# Editing a minibinder against an Actinomycetes transposase

The target is a transposase from Actinomycetes, possibly a single domain of it.

Target sequence: MGPVEKAVRDDVEQLGDLAGVEPSLSEMAYTLARSIDTAASGECQTCGEAVAGADDGRSLPQLNRELRQTLAQLLEGRAAEDDDDLGDLGSPE

Starting binder: NSNSEEEEEILELFEELREKMRKIYKKGGSFKSLFAAFDFYISYTAENLDFDEEVIENIKEFEKFLKKNVKKSEEIKEVLKIIRKLIKLLQ

Structure prediction before any mutation:
Amino acid sequence: MGPVEKAVRDDVEQLGDLAGVEPSLSEMAYTLARSIDTAASGECQTCGEAVAGADDGRSLPQLNRELRQTLAQLLEGRAAEDDDDLGDLGSPE
Amino acid sequence: NSNSEEEEEILELFEELREKMRKIYKKGGSFKSLFAAFDFYISYTAENLDFDEEVIENIKEFEKFLKKNVKKSEEIKEVLKIIRKLIKLLQ
Repeated sequence: MGPVEKAVRDDVEQLGDLAGVEPSLSEMAYTLARSIDTAASGECQTCGEAVAGADDGRSLPQLNRELRQTLAQLLEGRAAEDDDDLGDLGSPE
Repeated sequence: NSNSEEEEEILELFEELREKMRKIYKKGGSFKSLFAAFDFYISYTAENLDFDEEVIENIKEFEKFLKKNVKKSEEIKEVLKIIRKLIKLLQ
């Protein structure tokens, strides 16, 4: 398991139980993370063999963008309450 | 050649950015995946010396994400400062 995929799984695990579209979004994030790890290393994340013919680094800008968008959607339902752990001080207006 | 000197400054900022990001994701906490993924992207960009419009947009999008979704610790503020310098130099 590559470092980005491991980090994504840890981030998702910190969310606790997933509801609604969150399971689908988390699976998209894992797939994107594996693709980023492959593009960065040039190696298949399952077998460790070199990825022949891959246009490795050229996909990184789009993969990074898609991962950010996926994580933003995951967090939108939770981060809409930016002060959720500060909610005892007041409600968002 | 001013482009050559700016390019060296950009690469130095990329390296500084990578060091700050590694500190963040080594400590753990929220969004460490984004810092790990962006570190790889910056490394690739620096190795290829290809600072096109897509690179600029990606950096701007990362800045916007941090401002909106991530708590502003001292480490995040340092990252944002470097990112703003990079955006100015790349435009």

Every structure and binding effect described here was computed, not measured.

## Step 1: Y44E

Y44E left computed binding about level. The tyrosine, in the binder's second helix, had rested against target G57 and L60. Glutamate kept only L60, and binder F38 lost its backbone hydrogen bond to target N64. The ring seemed dispensable here, but with nothing gained, the starting design remained the parent.

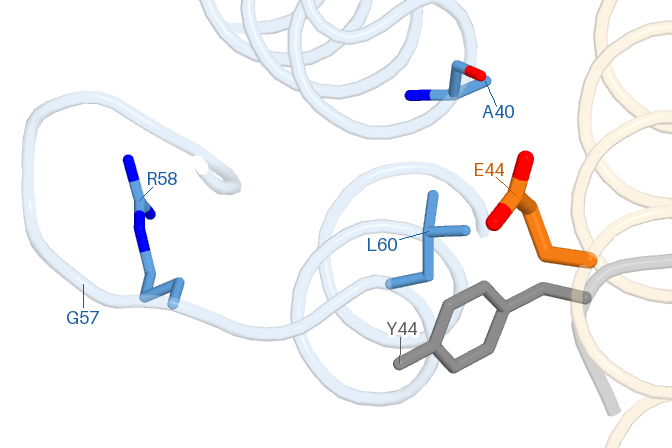
Y44E near target G57 and L60, with the old side chain in gray, the new one in orange and target residues in blue. Each close-up shows one of several predicted models, with close polar atoms joined by dashes; the discussion ignores those that don't recur across predictions.

## Step 2: S30N/F38H

The pair S30N/F38H was predicted to be harmful and was dropped. In the parent, loop residue S30 grazed target D11 and Q14, while F38 in helix 2 bonded to target N64 through the backbone. The variant could not be placed reliably on the target, so neither edit can be singled out.

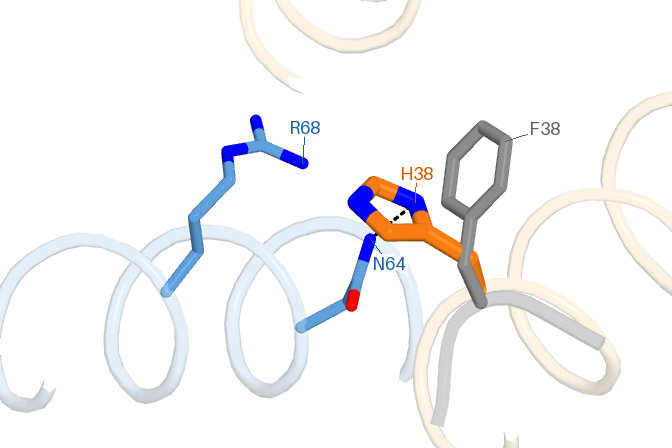
F38H beside target N64 and R68.

## Step 3: N58Y

With N58Y, computed binding went down, and the edit was discarded. Binder N58, in helix 3, had hydrogen-bonded to target R68 and the backbone of target P61. The variant's placement was uncertain, but a bulky ring probably could not reproduce the amide's bonds.

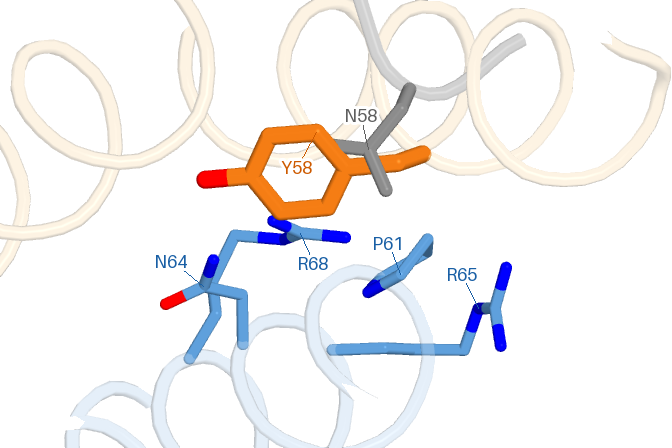
N58Y among target P61, N64, R65 and R68.

## Step 4: Y44R/F62L

Y44R/F62L was predicted to be harmless but no help, so the parent stayed. Arginine kept target L60 and traded G57 for a hydrogen bond to the target's A40 backbone. In helix 3, leucine only brushed target R68, which phenylalanine had leaned on.

Binder E61 settled against R68 but lost its salt bridge to target R65, and the hydrogen bonds from binder F38 to target N64 and binder N58 to target P61 disappeared. Gains and losses may have cancelled.

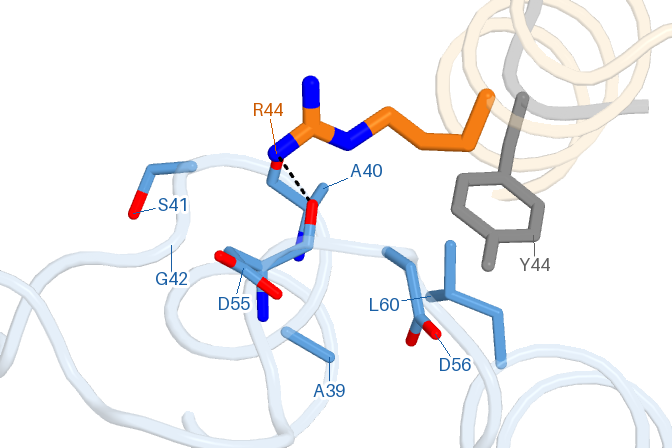
Y44R with target residues including A40 and L60.

## Step 5: S33R

S33R was expected to reduce affinity and was not kept. This helix 2 serine had nestled against target A7 and V8, hydrogen-bonding to target D11 through both backbone and side chain. Arginine might seem a natural partner for aspartate, but no trustworthy binding arrangement emerged. The site is probably too tight for it.

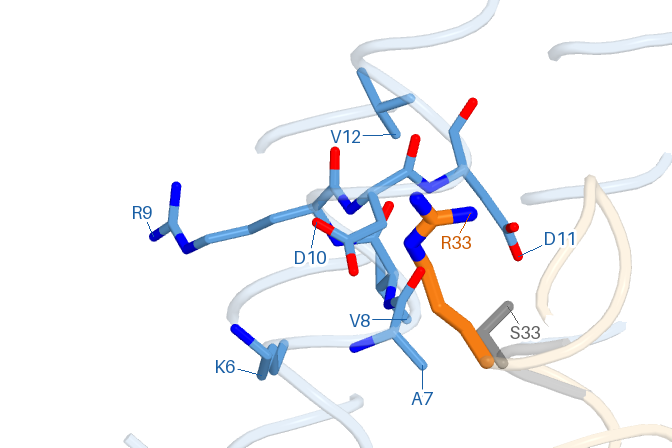
S33R near target A7, V8 and D11, with the variant laid onto the parent's pose.

## Step 6: Y44Q

Computed binding hardly moved with Y44Q, and the parent was retained. Glutamine gave up the tyrosine's contacts with target G57 and L60 and found no lasting replacement. The binder also shifted, losing the bond from its F38 to target N64. Again, the tyrosine's contacts appeared to be optional.

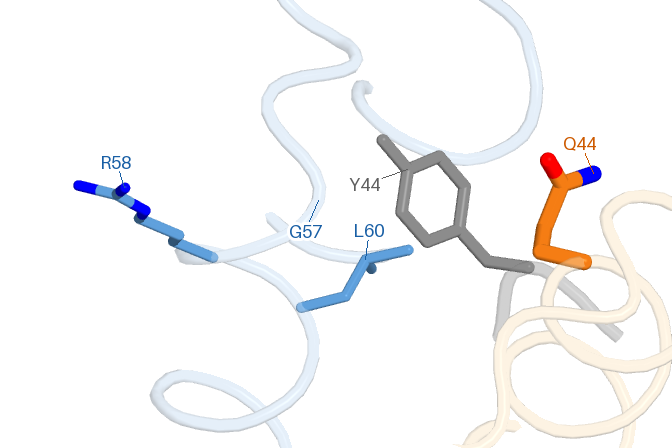
Y44Q near target G57, R58 and L60.

## Step 7: N58W

The modelled interface deteriorated with N58W, which was set aside. As with tyrosine, the variant had no dependable placement. Tryptophan is large and rigid, and likely a poor substitute for an amide bridging target R68 and the P61 backbone.

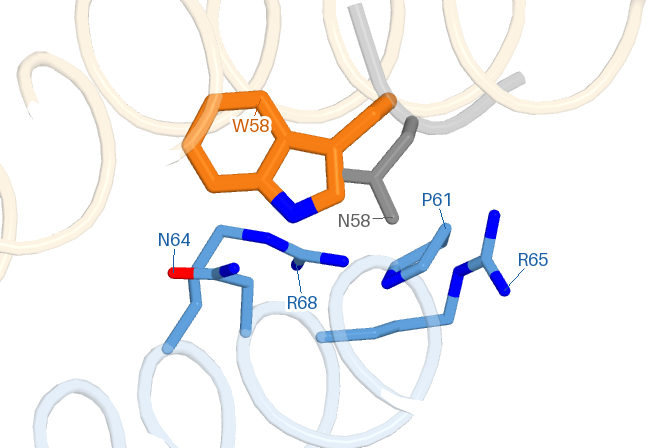
N58W among target P61, N64, R65 and R68.

## Step 8: N58Q

N58Q was expected to enhance affinity, and the variant became the parent. Glutamine preserved the hydrogen bonds to target P61 and R68 while also pressing against P61. Binder A36 picked up target V4, and binder E54 formed a salt bridge with target R65. An extra methylene plausibly improved the fit without sacrificing the amide, which both aromatic replacements lacked.

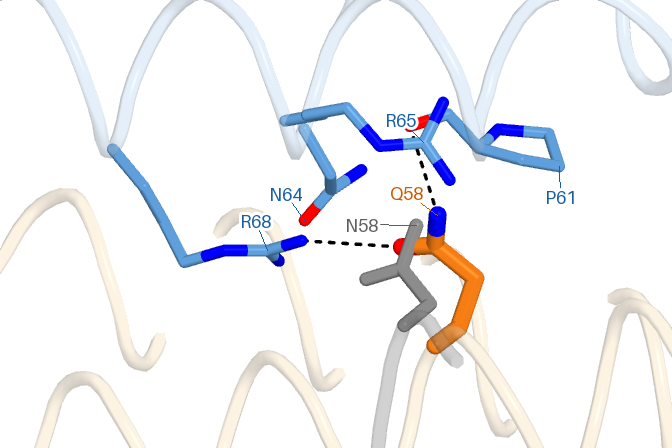
N58Q among target P61, N64, R65 and R68.

## Step 9: Y44F

Y44F sent computed binding down, so the tyrosine stayed. Phenylalanine still touched target G57 and L60, but hydrogen bonds were lost from binder F38 to target N64 and from binder Q58 to target R68. The local contacts do not explain why removing a hydroxyl cost more than replacing the whole ring had in the earlier parent.

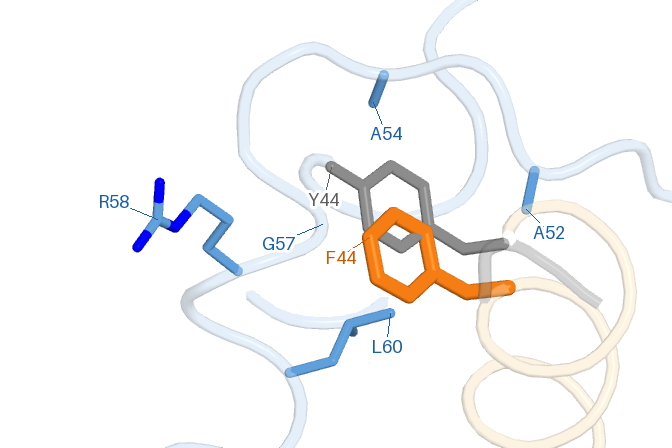
Y44F near target G57, R58 and L60.

## Step 10: F31L

The modelled interface improved with F31L, which was carried forward. In the loop before helix 2, leucine kept both the backbone hydrogen bond to target D11 and the hydrophobic contact with target L75. Binder A37 actually lost touch with target V4 and I36. Leucine may fit this nonpolar patch more comfortably, though the contacts show no clear reason for the gain.

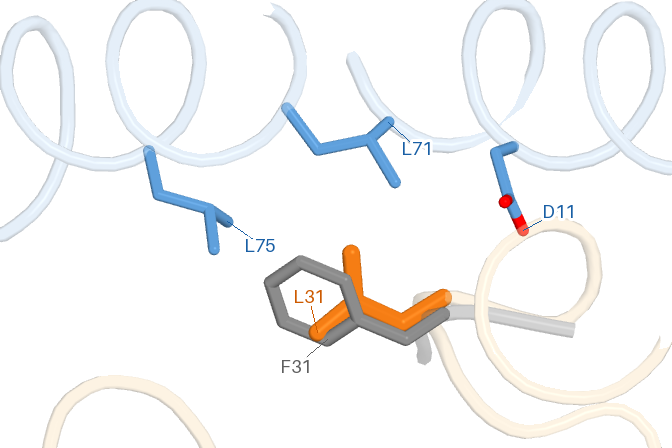
F31L with target D11, L71 and L75.

## Step 11: K32A/Q58N

Computed binding fell sharply with K32A/Q58N, and both edits were dropped. Binder K32, at the start of helix 2, had lain along target A7 and D10 and formed a salt bridge with D10. Alanine kept only the backbone bond to target D11. Asparagine at binder position 58 retained its hydrogen bonds but no longer pressed against target P61. Since that reversed a favorable edit, the lysine's loss cannot take all the blame.

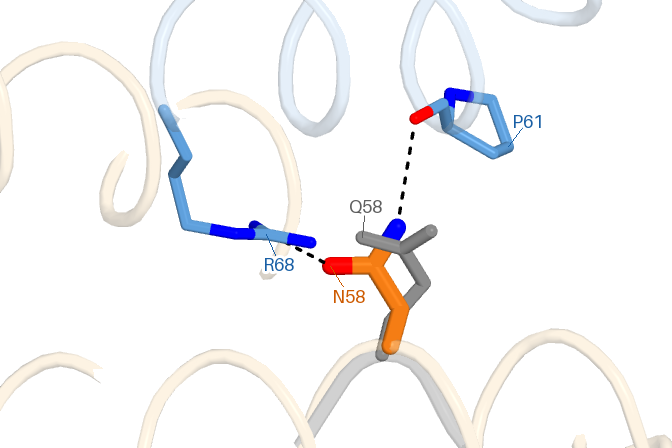
Q58N beside target P61 and R68, with the parent laid onto the new pose.

## Step 12: K72E

K72E was predicted to be harmless, without earning a place in the parent. Neither side chain at this binder loop position made lasting contact with the target, which probably explains why reversing the charge mattered so little.

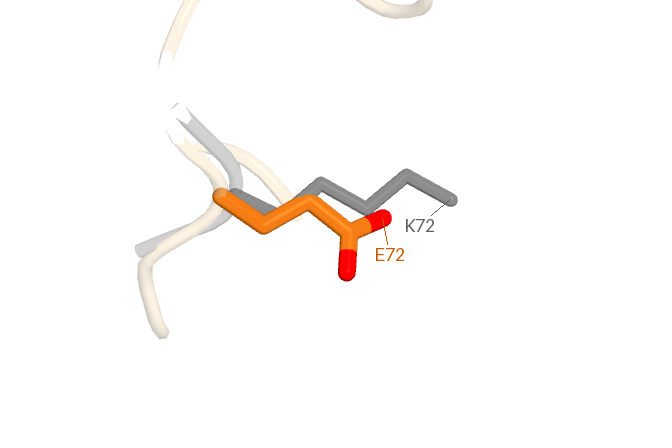
K72E, with the parent laid onto the new pose and no target residue close enough to draw.

## Step 13: K20V/L34A

K20V/L34A was predicted to be helpful and gave the next parent. Binder position 20, in helix 1, stayed clear of the target with either residue. In helix 2, L34 had leaned on target R68, whereas alanine only skimmed target N64 and L71.

Binder A37 regained target V4 and I36, and binder E61 settled against target R65, although binder F65 lost target A72. A smaller residue may have let helix 2 seat better, but an indirect effect of the valine cannot be excluded.

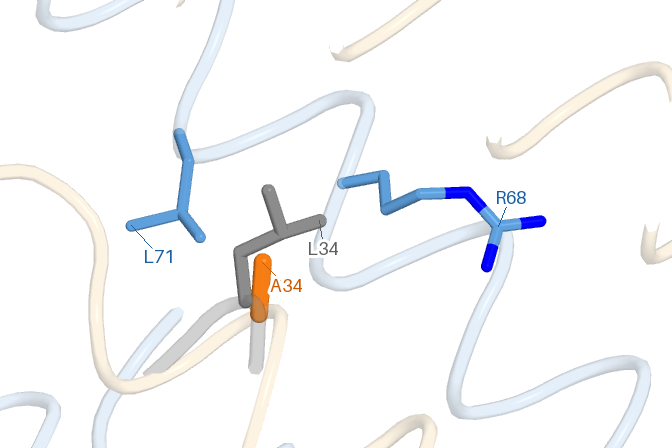
L34A beside target R68 and L71.

## Step 14: E61Q

E61Q made little difference to computed binding and was not adopted. The helix 3 glutamate had formed salt bridges with target R65 and R68. Glutamine still lay against R65 and hydrogen-bonded to R68, suggesting that a neutral polar group of similar shape was enough.

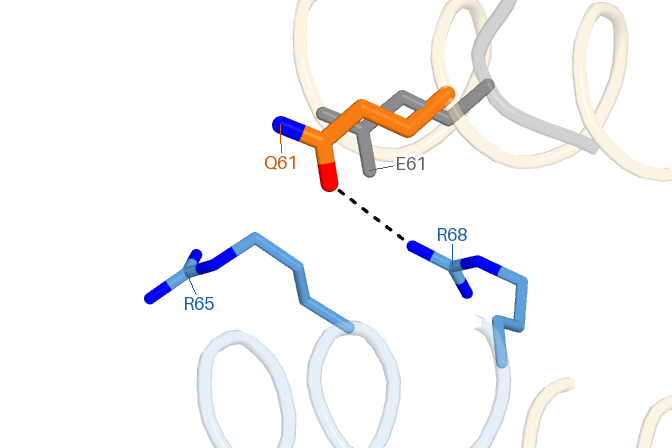
E61Q beside target R65 and R68.

## Step 15: S33Y

S33Y was expected to reduce affinity greatly, so the serine stayed. Tyrosine touched more of the target, adding L67 and L71, but lost the side-chain hydrogen bond to D11. The binder moved, its L31 leaving target L71 and its K32 no longer lying against target A7 and D10. As with arginine, bulk seemed to disrupt a site suited to a small polar residue.

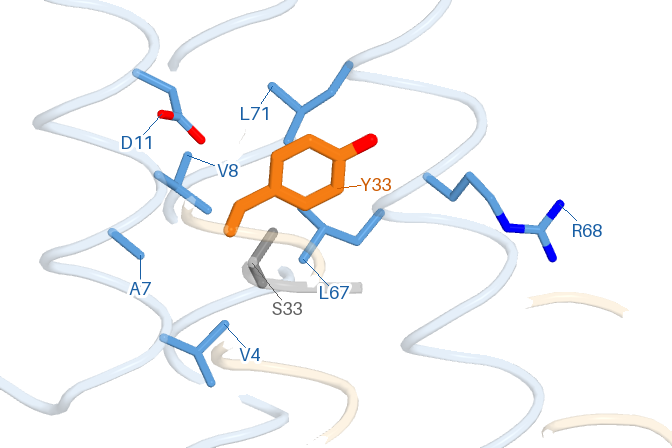
S33Y among target A7, V8, D11, L67 and L71.

## Step 16: F40A/N69Y

F40A/N69Y left the modelled interface about as good as before, and neither edit was kept. Binder F40, in helix 2, had covered target P3, V4 and A40, while alanine made only glancing contacts. Binder K32 also lost target A7, and binder A37 lost target V4 and I36.

In helix 3, N69 had touched target L75. Tyrosine extended this to A72 and E76, hydrogen-bonding to the latter, and binder K68 gained a salt bridge to E76. A gain here may have offset a loss around helix 2.

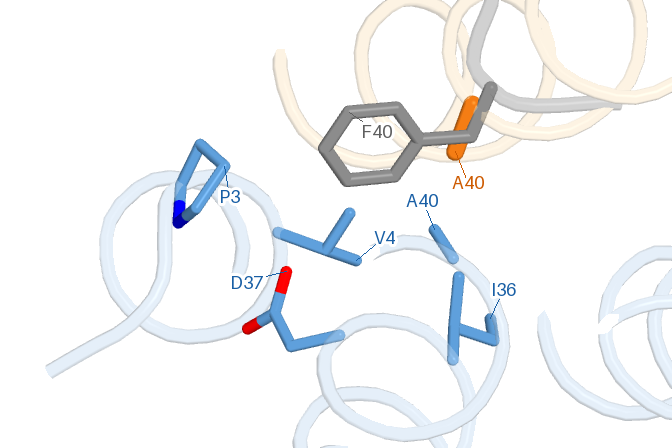
F40A near target P3, V4, I36 and A40.

## Step 17: K72P

Computed binding held steady with K72P, and the parent was unchanged. Like lysine and glutamate, proline had no persistent target partner. This binder loop apparently tolerated a stiffer backbone as well as a charge reversal.

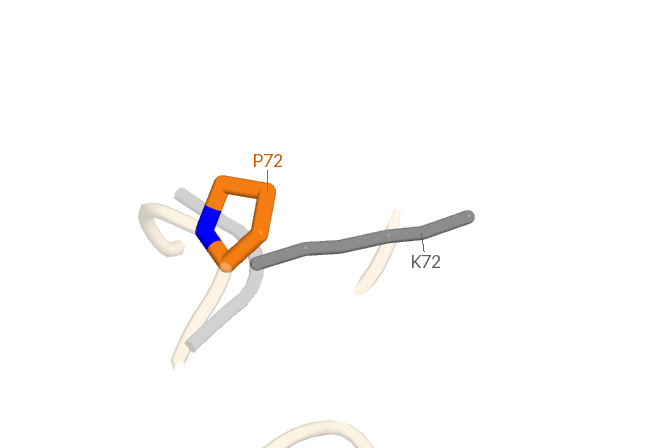
K72P, with no target residue close enough to draw.

## Step 18: K32N/E57K

The combination K32N/E57K was predicted to be harmful and was discarded. Asparagine kept the backbone bond to target D11 but lost the lysine's contact with target A7 and its salt bridge to D10. Binder position 57, in helix 3, only grazed target R65 before and after, though lysine brought a like charge near that arginine. Either edit could have contributed, but the parallel with step 11 suggests that K32 matters.

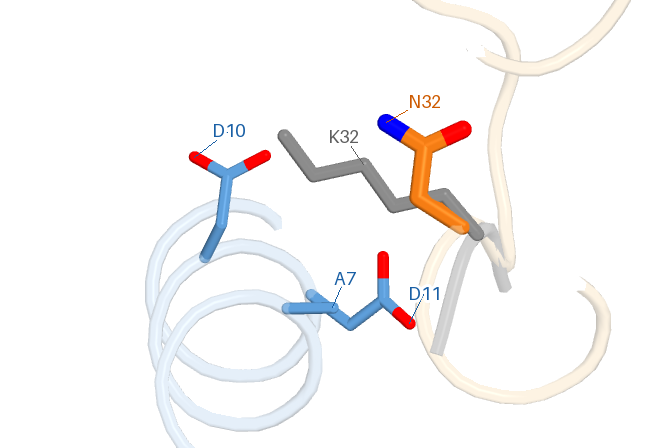
K32N with target A7, D10 and D11.

## Step 19: V55L/N69Y

Computed binding went up with V55L/N69Y, and both edits were kept. Binder position 55, in helix 3, did not engage the target as valine or leucine. Y69 again reached beyond target L75 to A72 and E76, hydrogen-bonding to E76, this time with binder F40 intact.

Binder helix 1 also gained contacts, R18 and R22 with target Q45 and M21 with target T46, while binder A37 lost target V4. The tyrosine is a plausible contributor, but it was never tested alone, and leucine may have adjusted the binder's internal packing.

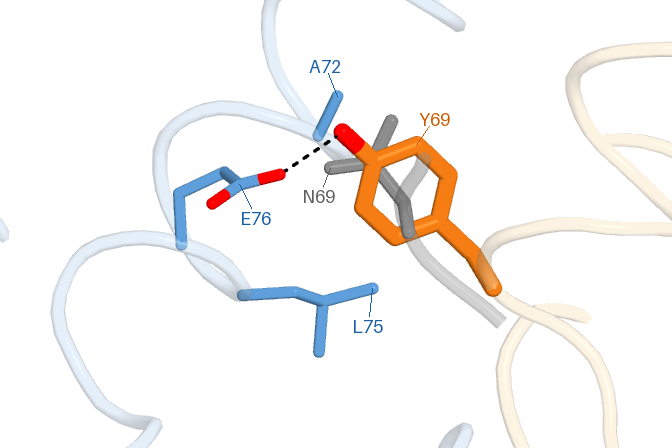
N69Y with target A72, L75 and E76.

## The final design and what the target favors

The best design carried K20V/F31L/L34A/V55L/N58Q/N69Y. Its computed binding was far better than the starting design's, and its interface was modelled with confidence.

Final binder: NSNSEEEEEILELFEELREVMRKIYKKGGSLKSAFAAFDFYISYTAENLDFDEELIEQIKEFEKFLKKYVKKSEEIKEVLKIIRKLIKLLQ

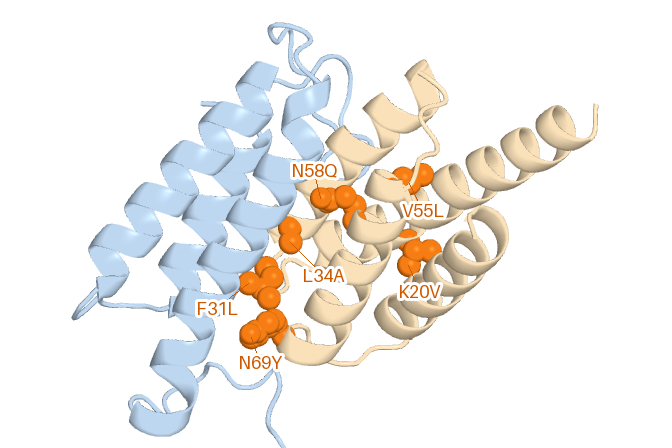
The final complex, with the target in pale blue, the binder in pale orange and side chains that differ from the start as orange spheres.

The predictions favor a close fit around target D10 and D11. On the binder, that means leucine at 31 against target L71 and L75, a small hydrogen-bonding serine at 33, and probably lysine at 32 to pair with target D10. Alanine at 34 was favorable in combination with K20V.

Along binder helix 3, they favor glutamine at 58 to bridge target P61 and R68, and either glutamate or glutamine at 61 facing the target's arginines. Tyrosine at 69, against target A72, L75 and E76, looks useful with L55 and F40 present. Binder F40 covered a nonpolar patch around target P3 and V4, while binder R18, M21, R22, Y25 and D39 met the target's C44–C47 loop, though those five were never varied.

The predictions argue against bulky residues at binder position 33, aromatic rings at 58 and phenylalanine at 44, and less directly against shortening K32. Polar replacements at 44 and edits at 72 offered no computed gain.